Student: The target is the PTS sugar transporter subunit IIB from Clostridium: MKIIIFCAAGNTARLLVEKMEIEAEARGLDIYIKIFLEGQIEKQVDELDLVLIAPEIAYILPKVKEIYEPEGIPVDVISAVDFSVVNGEKVLNFALDLLEEKEIYC

The starting design is a 92-residue minibinder: DEEEEIIDLIIDFFRDTRDFIRRLERELRELEANGDSGAGRERIEELRDRIYYARRSFFTHINAILNALTEDDDEETRERLRRRLEEIAAEV

Computed backbone of the complex, before any changes:
Amino acid sequence: MKIIIFCAAGNTARLLVEKMEIEAEARGLDIYIKIFLEGQIEKQVDELDLVLIAPEIAYILPKVKEIYEPEGIPVDVISAVDFSVVNGEKVLNFALDLLEEKEIYC
Amino acid sequence: DEEEEIIDLIIDFFRDTRDFIRRLERELRELEANGDSGAGRERIEELRDRIYYARRSFFTHINAILNALTEDDDEETRERLRRRLEEIAAEV
């Protein structure tokens, strides 16, 4: 499962990714998460499953959706509460729910 | 203390977001000092839009937390969070 997270500065996002990876390992899930900065919206990863956007840059959502949703890749914004407290478990659950919703609609 | 760690994470998140907005504002000032071309003007307007929405998002989120703290108990730990968030917001 390959995930991109777009963020402003990366410090909170790096901690969040670390917490998500710890939780995924505990569940036996194989995930790969890459962080990109707000200015790096261009598509850069093959076989991408999901795009998440940090809440502080939620305003890029329409442009990111325009790039990725036509290719069947869901895009959404991470909860500000869960992102700010670095809740890896809840963000991982959010990611899994989005992937599950994709399969239902298809 | 788990509550204090969470509070520190929240403070750090909003401080980093303030710093991001400040970097964008600094970039804008530099472009405005040098920008008298059509391409420079377009980039200035793009940067102004990014700053506008970044500030709007910042205040939406930080005020949601501040409003929740005003309705809650005035414990010492929550008062520290309120004070620090108000200081950060004043700098944006």
């Amino acid at each position: 499962m390959k995930i991109i997270i777009f963020c402003a500065a990366g410090n909170t996002a790096r901690l969040l990714v670390e917490k998500m990876e710890i939780e995924a390992e505990a569940r036996g899930l194989d995930i790969y998460i890459k962080i990109f900065l707000e200015g790096q919206i261009e598509k850069q990863v093959d076989e991408l499953d999901l795009v998440l956007i940090a809440p502080e840059i939620a305003y890029i959502l329409p442009k990111v959706k325009e790039i990725y949703e036509p290719e069947g890749i869901p895009v959404d914004v991470i909860s500000a509460v869960d992102f700010s407290v670095v809740n890896g478990e809840k963000v991982l659950n959010f990611a899994l729910d989005l992937l599950e919703e994709k399969e239902i609609y298809c | 203390d788990e509550e204090e760690e969470i509070i520190d994470l929240i403070i750090d998140f909003f401080r980093d977001t303030r710093d991001f907005i400040r970097r964008l504002e600094r970039e804008l000032r530099e472009l405005e000092a040098n920008g008298d071309s059509g391409a420079g003007r377009e980039r200035i307007e793009e940067l102004r839009d990014r700053i506008y929405y970044a500030r709007r998002s910042f205040f939406t989120h930080i005020n949601a937390i501040l409003n929740a703290l005003t309705e809650d108990d005035d414990e010492e730990t929550r008062e520290r969070l309120r004070r620090r968030l108000e200081e950060i917001a004043a700098e944006v």

Where do they meet?

Tutor: Two binder helices cover a site that includes the target's loop residues Ala8 to Gly10, Glu38 and Pro55 to Ile57, with helical Asn11, Thr12, Tyr59 and much of the stretch from Ala80 to Val85. All structures and effects on binding here come from a prediction model, so they are presumably reasonable guesses, not measurements.

Student: What does H61Q do, in the binder's second helix?

Tutor: The mutant scores about level with the parent sequence, which is kept. His61 rests against the target's Pro55 and Ala80. Gln61 holds both, reaches Glu56 and hydrogen-bonds to its backbone. Binder Ile65 gains target Val81 while binder Arg50 loses target Tyr59, with no net benefit.

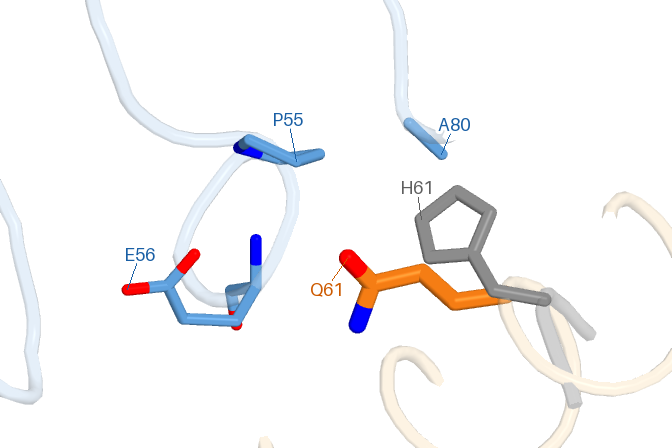
H61Q beside the target's Pro55, Glu56 and Ala80, with the old side chain gray, the new one orange and target residues blue. These views use one predicted model apiece and draw its polar contacts as dashes; the text counts only contacts that most of the models share.

Student: And an aromatic ring there, H61F?

Tutor: The predicted effect is neutral, so His61 stays. Phe61 keeps the target's Ala80 but trades Pro55 for Ser84, and binder Arg50 again leaves Tyr59.

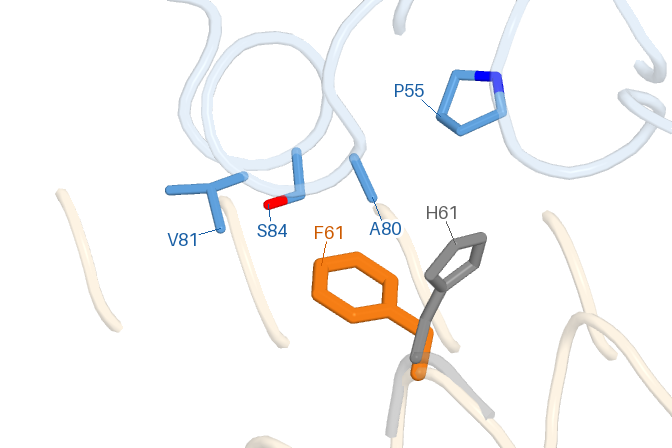
H61F with the target's Pro55, Ala80, Val81 and Ser84.

Student: What about F13K, in the first helix?

Tutor: It scores far below the parent sequence. Phe13 lies among the target's Thr12, Glu56, Phe83 and Ser84, and with lysine the model cannot place the binder reliably. A flexible, charged chain probably cannot replace the broad ring, even with Glu56 nearby.

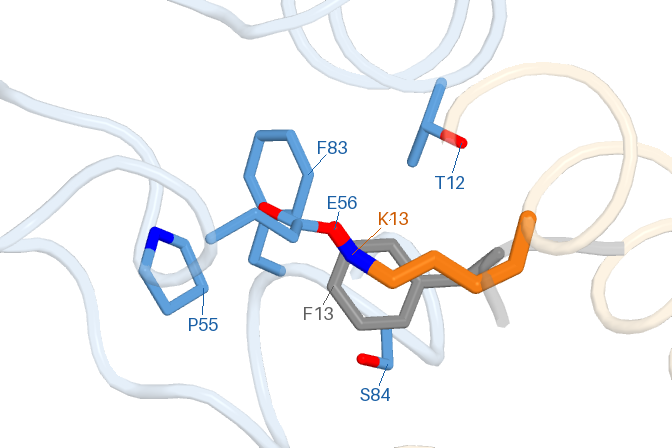
F13K amid the target's Thr12, Glu56, Phe83 and Ser84.

Student: Suppose F20G and S57P come together?

Tutor: That mutant is a much poorer predicted binder, with no dependable docking. Glycine removes the ring that meets the target's Ala8, Glu38 and Ile57. Proline replaces a serine that hydrogen-bonds to the backbone of target Pro55. Both can also destabilize helices, so either could be responsible.

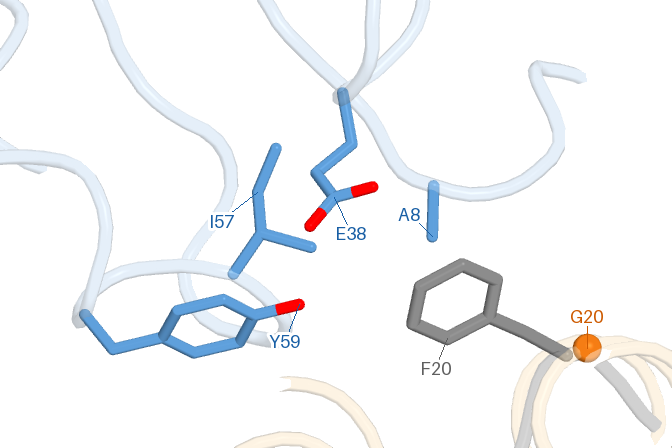
F20G, laid onto the parent's pose, near the target's Ala8, Glu38 and Ile57.

Student: How about L9W with F20L?

Tutor: The predicted effect is strongly negative, and the complex becomes uncertain. Binder Leu9 normally touches target Val86. Tryptophan may crowd that spot, or leucine may underfill the space Phe20 leaves; the pair cannot tell us which.

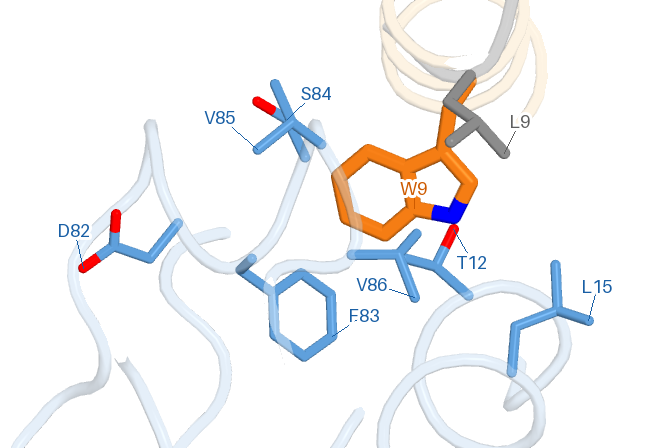
L9W, overlaid on the parent's pose, near the target's Leu15, Val85 and Val86.

Student: Does F20M alone preserve the fit?

Tutor: It is predicted to diminish binding sharply, leaving no trustworthy arrangement. Methionine is hydrophobic too, so greasiness alone seems insufficient against the target's Ala8 and Ile57.

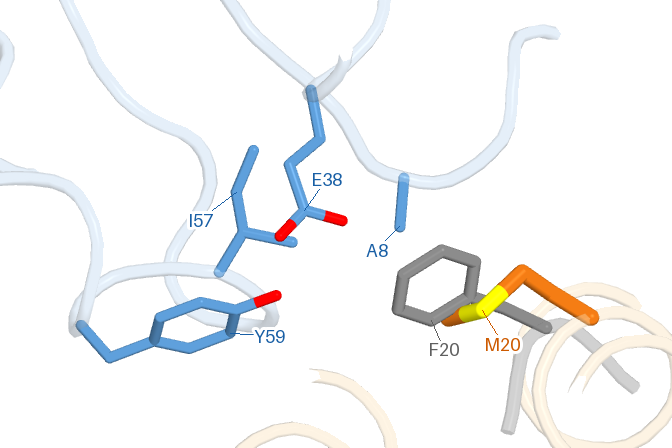
F20M with the target's Ala8, Glu38, Ile57 and Tyr59.

Student: Could F20Q suit the neighboring Glu38 on the target?

Tutor: This mutant falls far below the parent sequence. An amide could in principle hydrogen-bond to glutamate, but no convincing complex emerges. Presumably it covers the nonpolar neighbors less well than a ring.

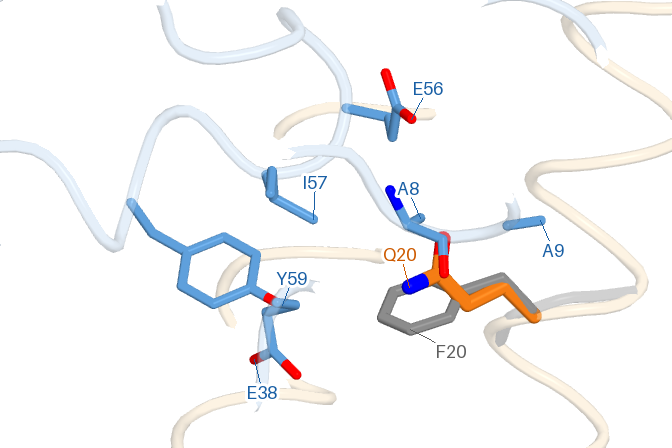
F20Q, superimposed on the parent's pose, by the target's Ala8, Glu38 and Ile57.

Student: And the shorter amide, F20N?

Tutor: It is also a far poorer predicted binder, without a settled position. Asparagine has less reach and little nonpolar surface, which fits the idea that this spot needs a large, flat side chain.

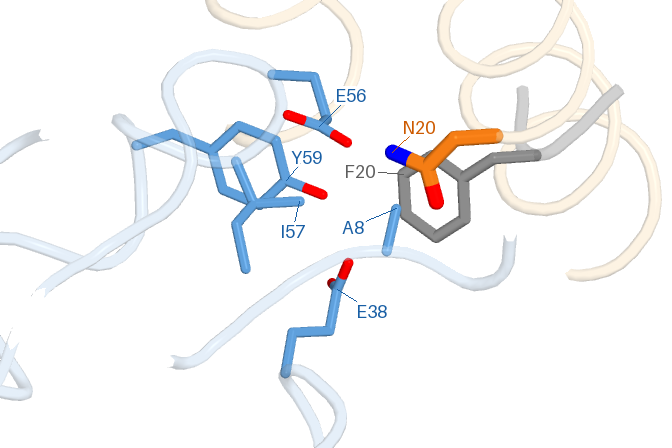
F20N facing the target's Ala8, Glu38 and Ile57.

Student: What happens with F13I?

Tutor: Predicted binding drops steeply, and the docking is again unreliable. Isoleucine is nonpolar but compact and branched, and probably cannot span from the target's Thr12 to Phe83. As with lysine, the missing ring is the likely cause.

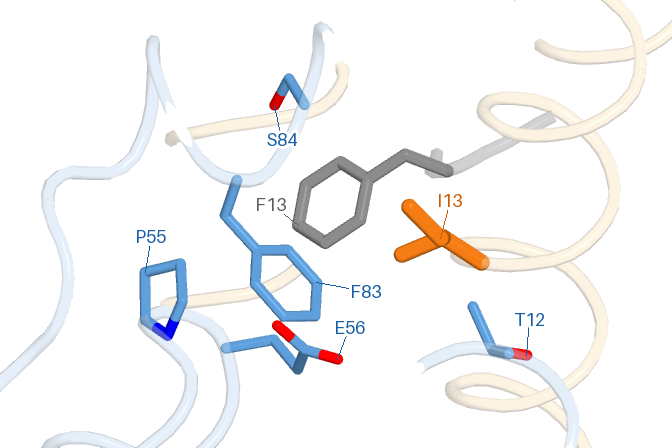
F13I among the target's Thr12, Glu56, Phe83 and Ser84.

Student: What of L9H plus D16Y?

Tutor: The pair scores far below the parent sequence, with no credible placement. Histidine puts a polar ring by target Val86, while tyrosine adds bulk where Asp16 only grazes the target's Asn11 and Thr12. Their effects cannot be separated.

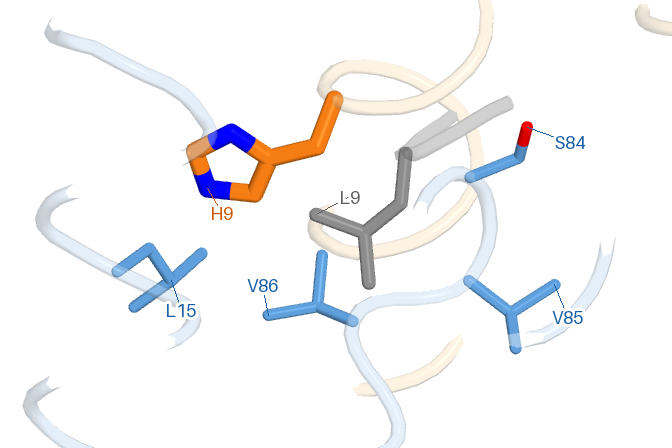
L9H near the target's Leu15, Val85 and Val86.

Student: What does S57F do?

Tutor: It is predicted to boost binding greatly, and the mutant becomes the parent sequence. Serine's hydrogen bond to the target's Pro55 backbone gives way to a ring lying against Pro55 and Glu56. Binder His61 loses Pro55, but binder Ile10 gains target Ser84, and Ile65 and Ala68 reach target Val81. Aromatic rings stack well on proline, and the wider contact plausibly outweighs the lost bond.

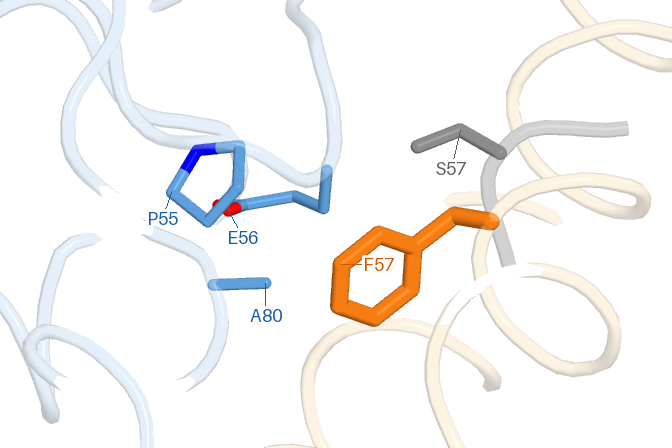
S57F against the target's Pro55, Glu56 and Ala80.

Student: And D73L, in a binder loop?

Tutor: The predicted effect is positive, so Leu73 joins Phe57 in the parent sequence. Neither aspartate nor leucine touches the target consistently, and binder Ile6 loses target Val85. The contacts do not explain this gain.

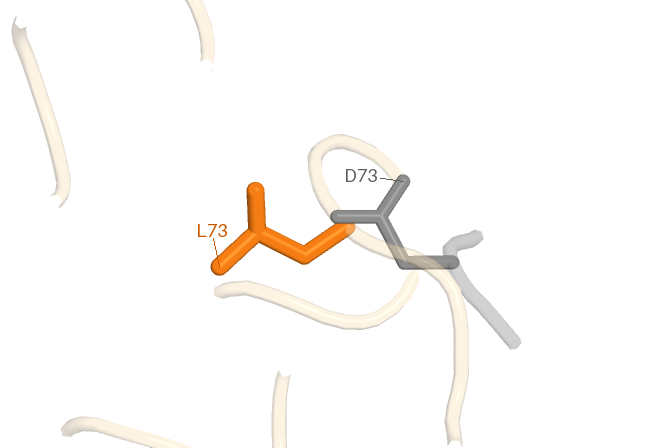
D73L, with no target residue close enough to be drawn.

Student: How does H61F fare in this background?

Tutor: Now it scores below the parent sequence and is dropped. His61 touches only target Ala80, whereas Phe61 adds Val81 and Ser84. Binder Ile6 regains Val85 and Phe57 reaches Ala80. However, the first helix loses contacts from Ile10 to Ser84, Asp16 to Ala9 and Thr17 to Glu56, which may offset those additions.

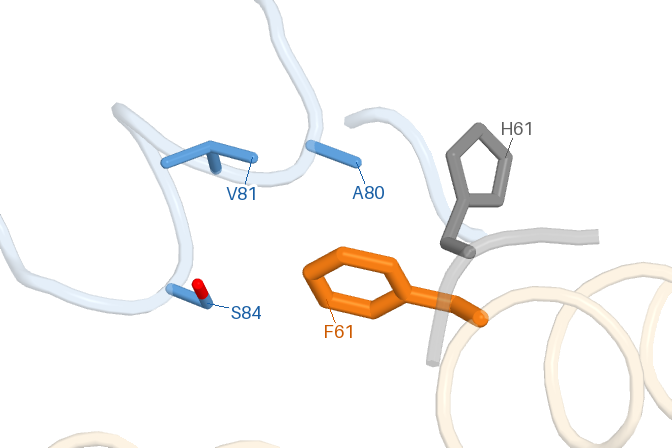
H61F beside the target's Ala80, Val81 and Ser84.

Student: What about D16L?

Tutor: It is predicted to diminish binding severely, and the model finds no reliable complex. In the current parent sequence, Asp16 touches the target's Ala9 and Asn11 and hydrogen-bonds to Asn11. Leucine's side chain cannot form that bond, suggesting this spot needs a polar partner.

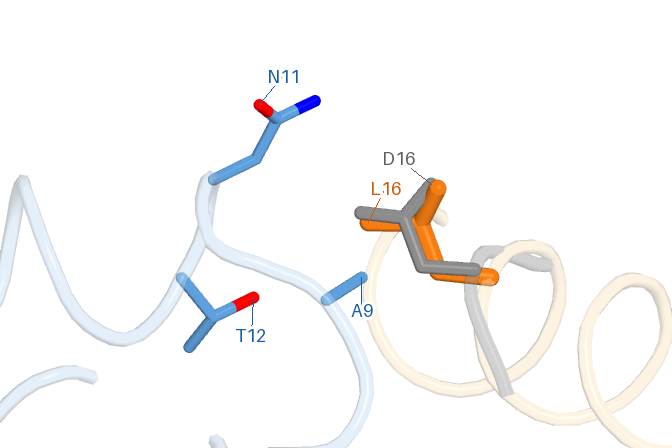
D16L by the target's Ala9, Asn11 and Thr12.

Student: And T17Y together with F20I?

Tutor: That mutant is a far poorer predicted binder. Tyr17 keeps threonine's contact with target Glu56, adds Ala8 and bonds to the Glu56 backbone. Binder Tyr53 also bonds to the backbone of target Pro55 and Ala58. But Ile20 meets only Ala8 and Ala9, giving up Glu38 and Ile57, and binder Asp16 no longer rests against Ala9 and Asn11. Earlier mutants make the loss of Phe20 suspect, though Tyr17 may contribute.

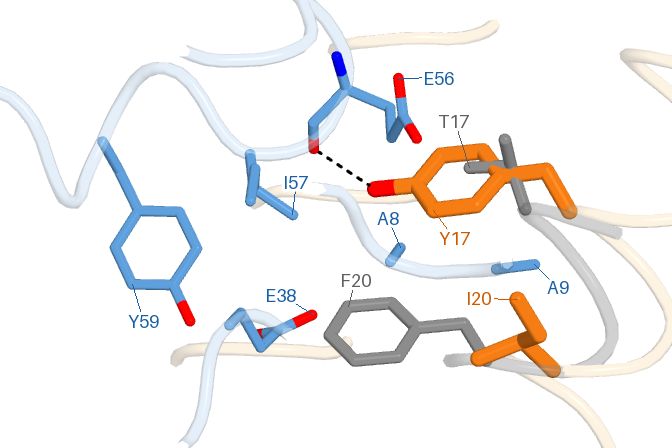
T17Y and F20I with the target's Ala8, Ala9, Glu38, Glu56 and Ile57.

Student: What about D16E combined with H61F?

Tutor: It scores above the parent sequence, and both substitutions are kept. Like aspartate, Glu16 touches the target's Ala9 and Asn11, but it hydrogen-bonds to the backbone of Asn11 and Thr12 and to the Thr12 side chain. Phe61 again covers Ala80, Val81 and Ser84. Binder Ile6, Arg50 and Phe57 gain contact with Val85, Glu38 and Ala80 respectively, while Ile10 loses Ser84 and Thr17 loses Glu56.

H61F alone is unfavorable in this background, so Glu16 appears to make the difference, perhaps because its longer arm brings the carboxylate to the backbone amides. Whether it helps without Phe61 is untested.

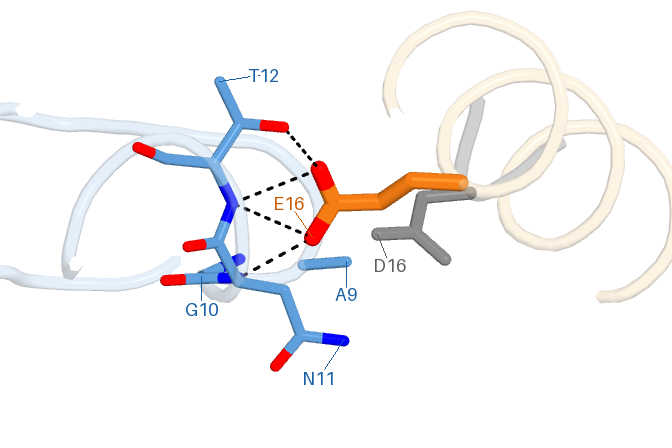
D16E alongside the target's Ala9, Gly10, Asn11 and Thr12.

Student: Which design is best overall?

Tutor: The one carrying D16E, S57F, H61F and D73L, which scores far above the start and has a confidently predicted interface: DEEEEIIDLIIDFFRETRDFIRRLERELRELEANGDSGAGRERIEELRDRIYYARRFFFTFINAILNALTEDLDEETRERLRRRLEEIAAEV

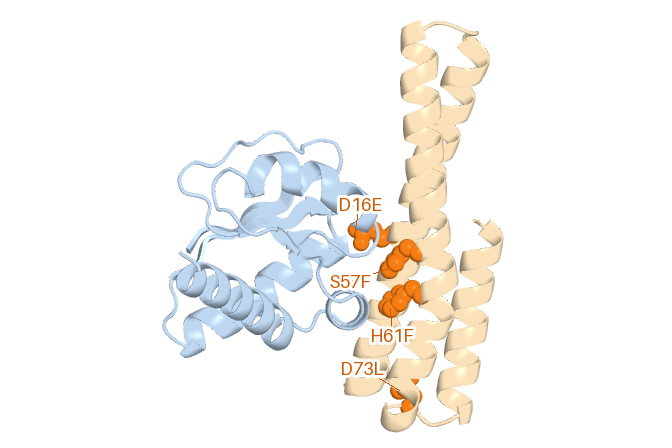
The final complex, with the target pale blue, the binder pale orange and side chains that differ from the start as orange spheres.

Student: So what does this target want from a binder?

Tutor: The predictions favor aromatic rings at three binder positions: Phe13 by the target's Thr12 and Phe83, Phe20 by Ala8 and Ile57, and Phe57 over Pro55 and Glu56. At position 16 they favor a carboxylate that reaches Asn11 and Thr12, with glutamate preferred when Phe61 is present. Position 61 is more tolerant and depends on context.

Around this core, binder Ile6, Leu9, Ile10, Ile65 and Ala68 cover the target's valines, Tyr53 meets Tyr59, and Arg50 forms a salt bridge with Glu38, though none of these is tested alone. The predictions argue against giving up the rings at 13 and 20, even for other hydrophobic residues, against leucine at 16, and against assuming that an added hydrogen bond makes a better design.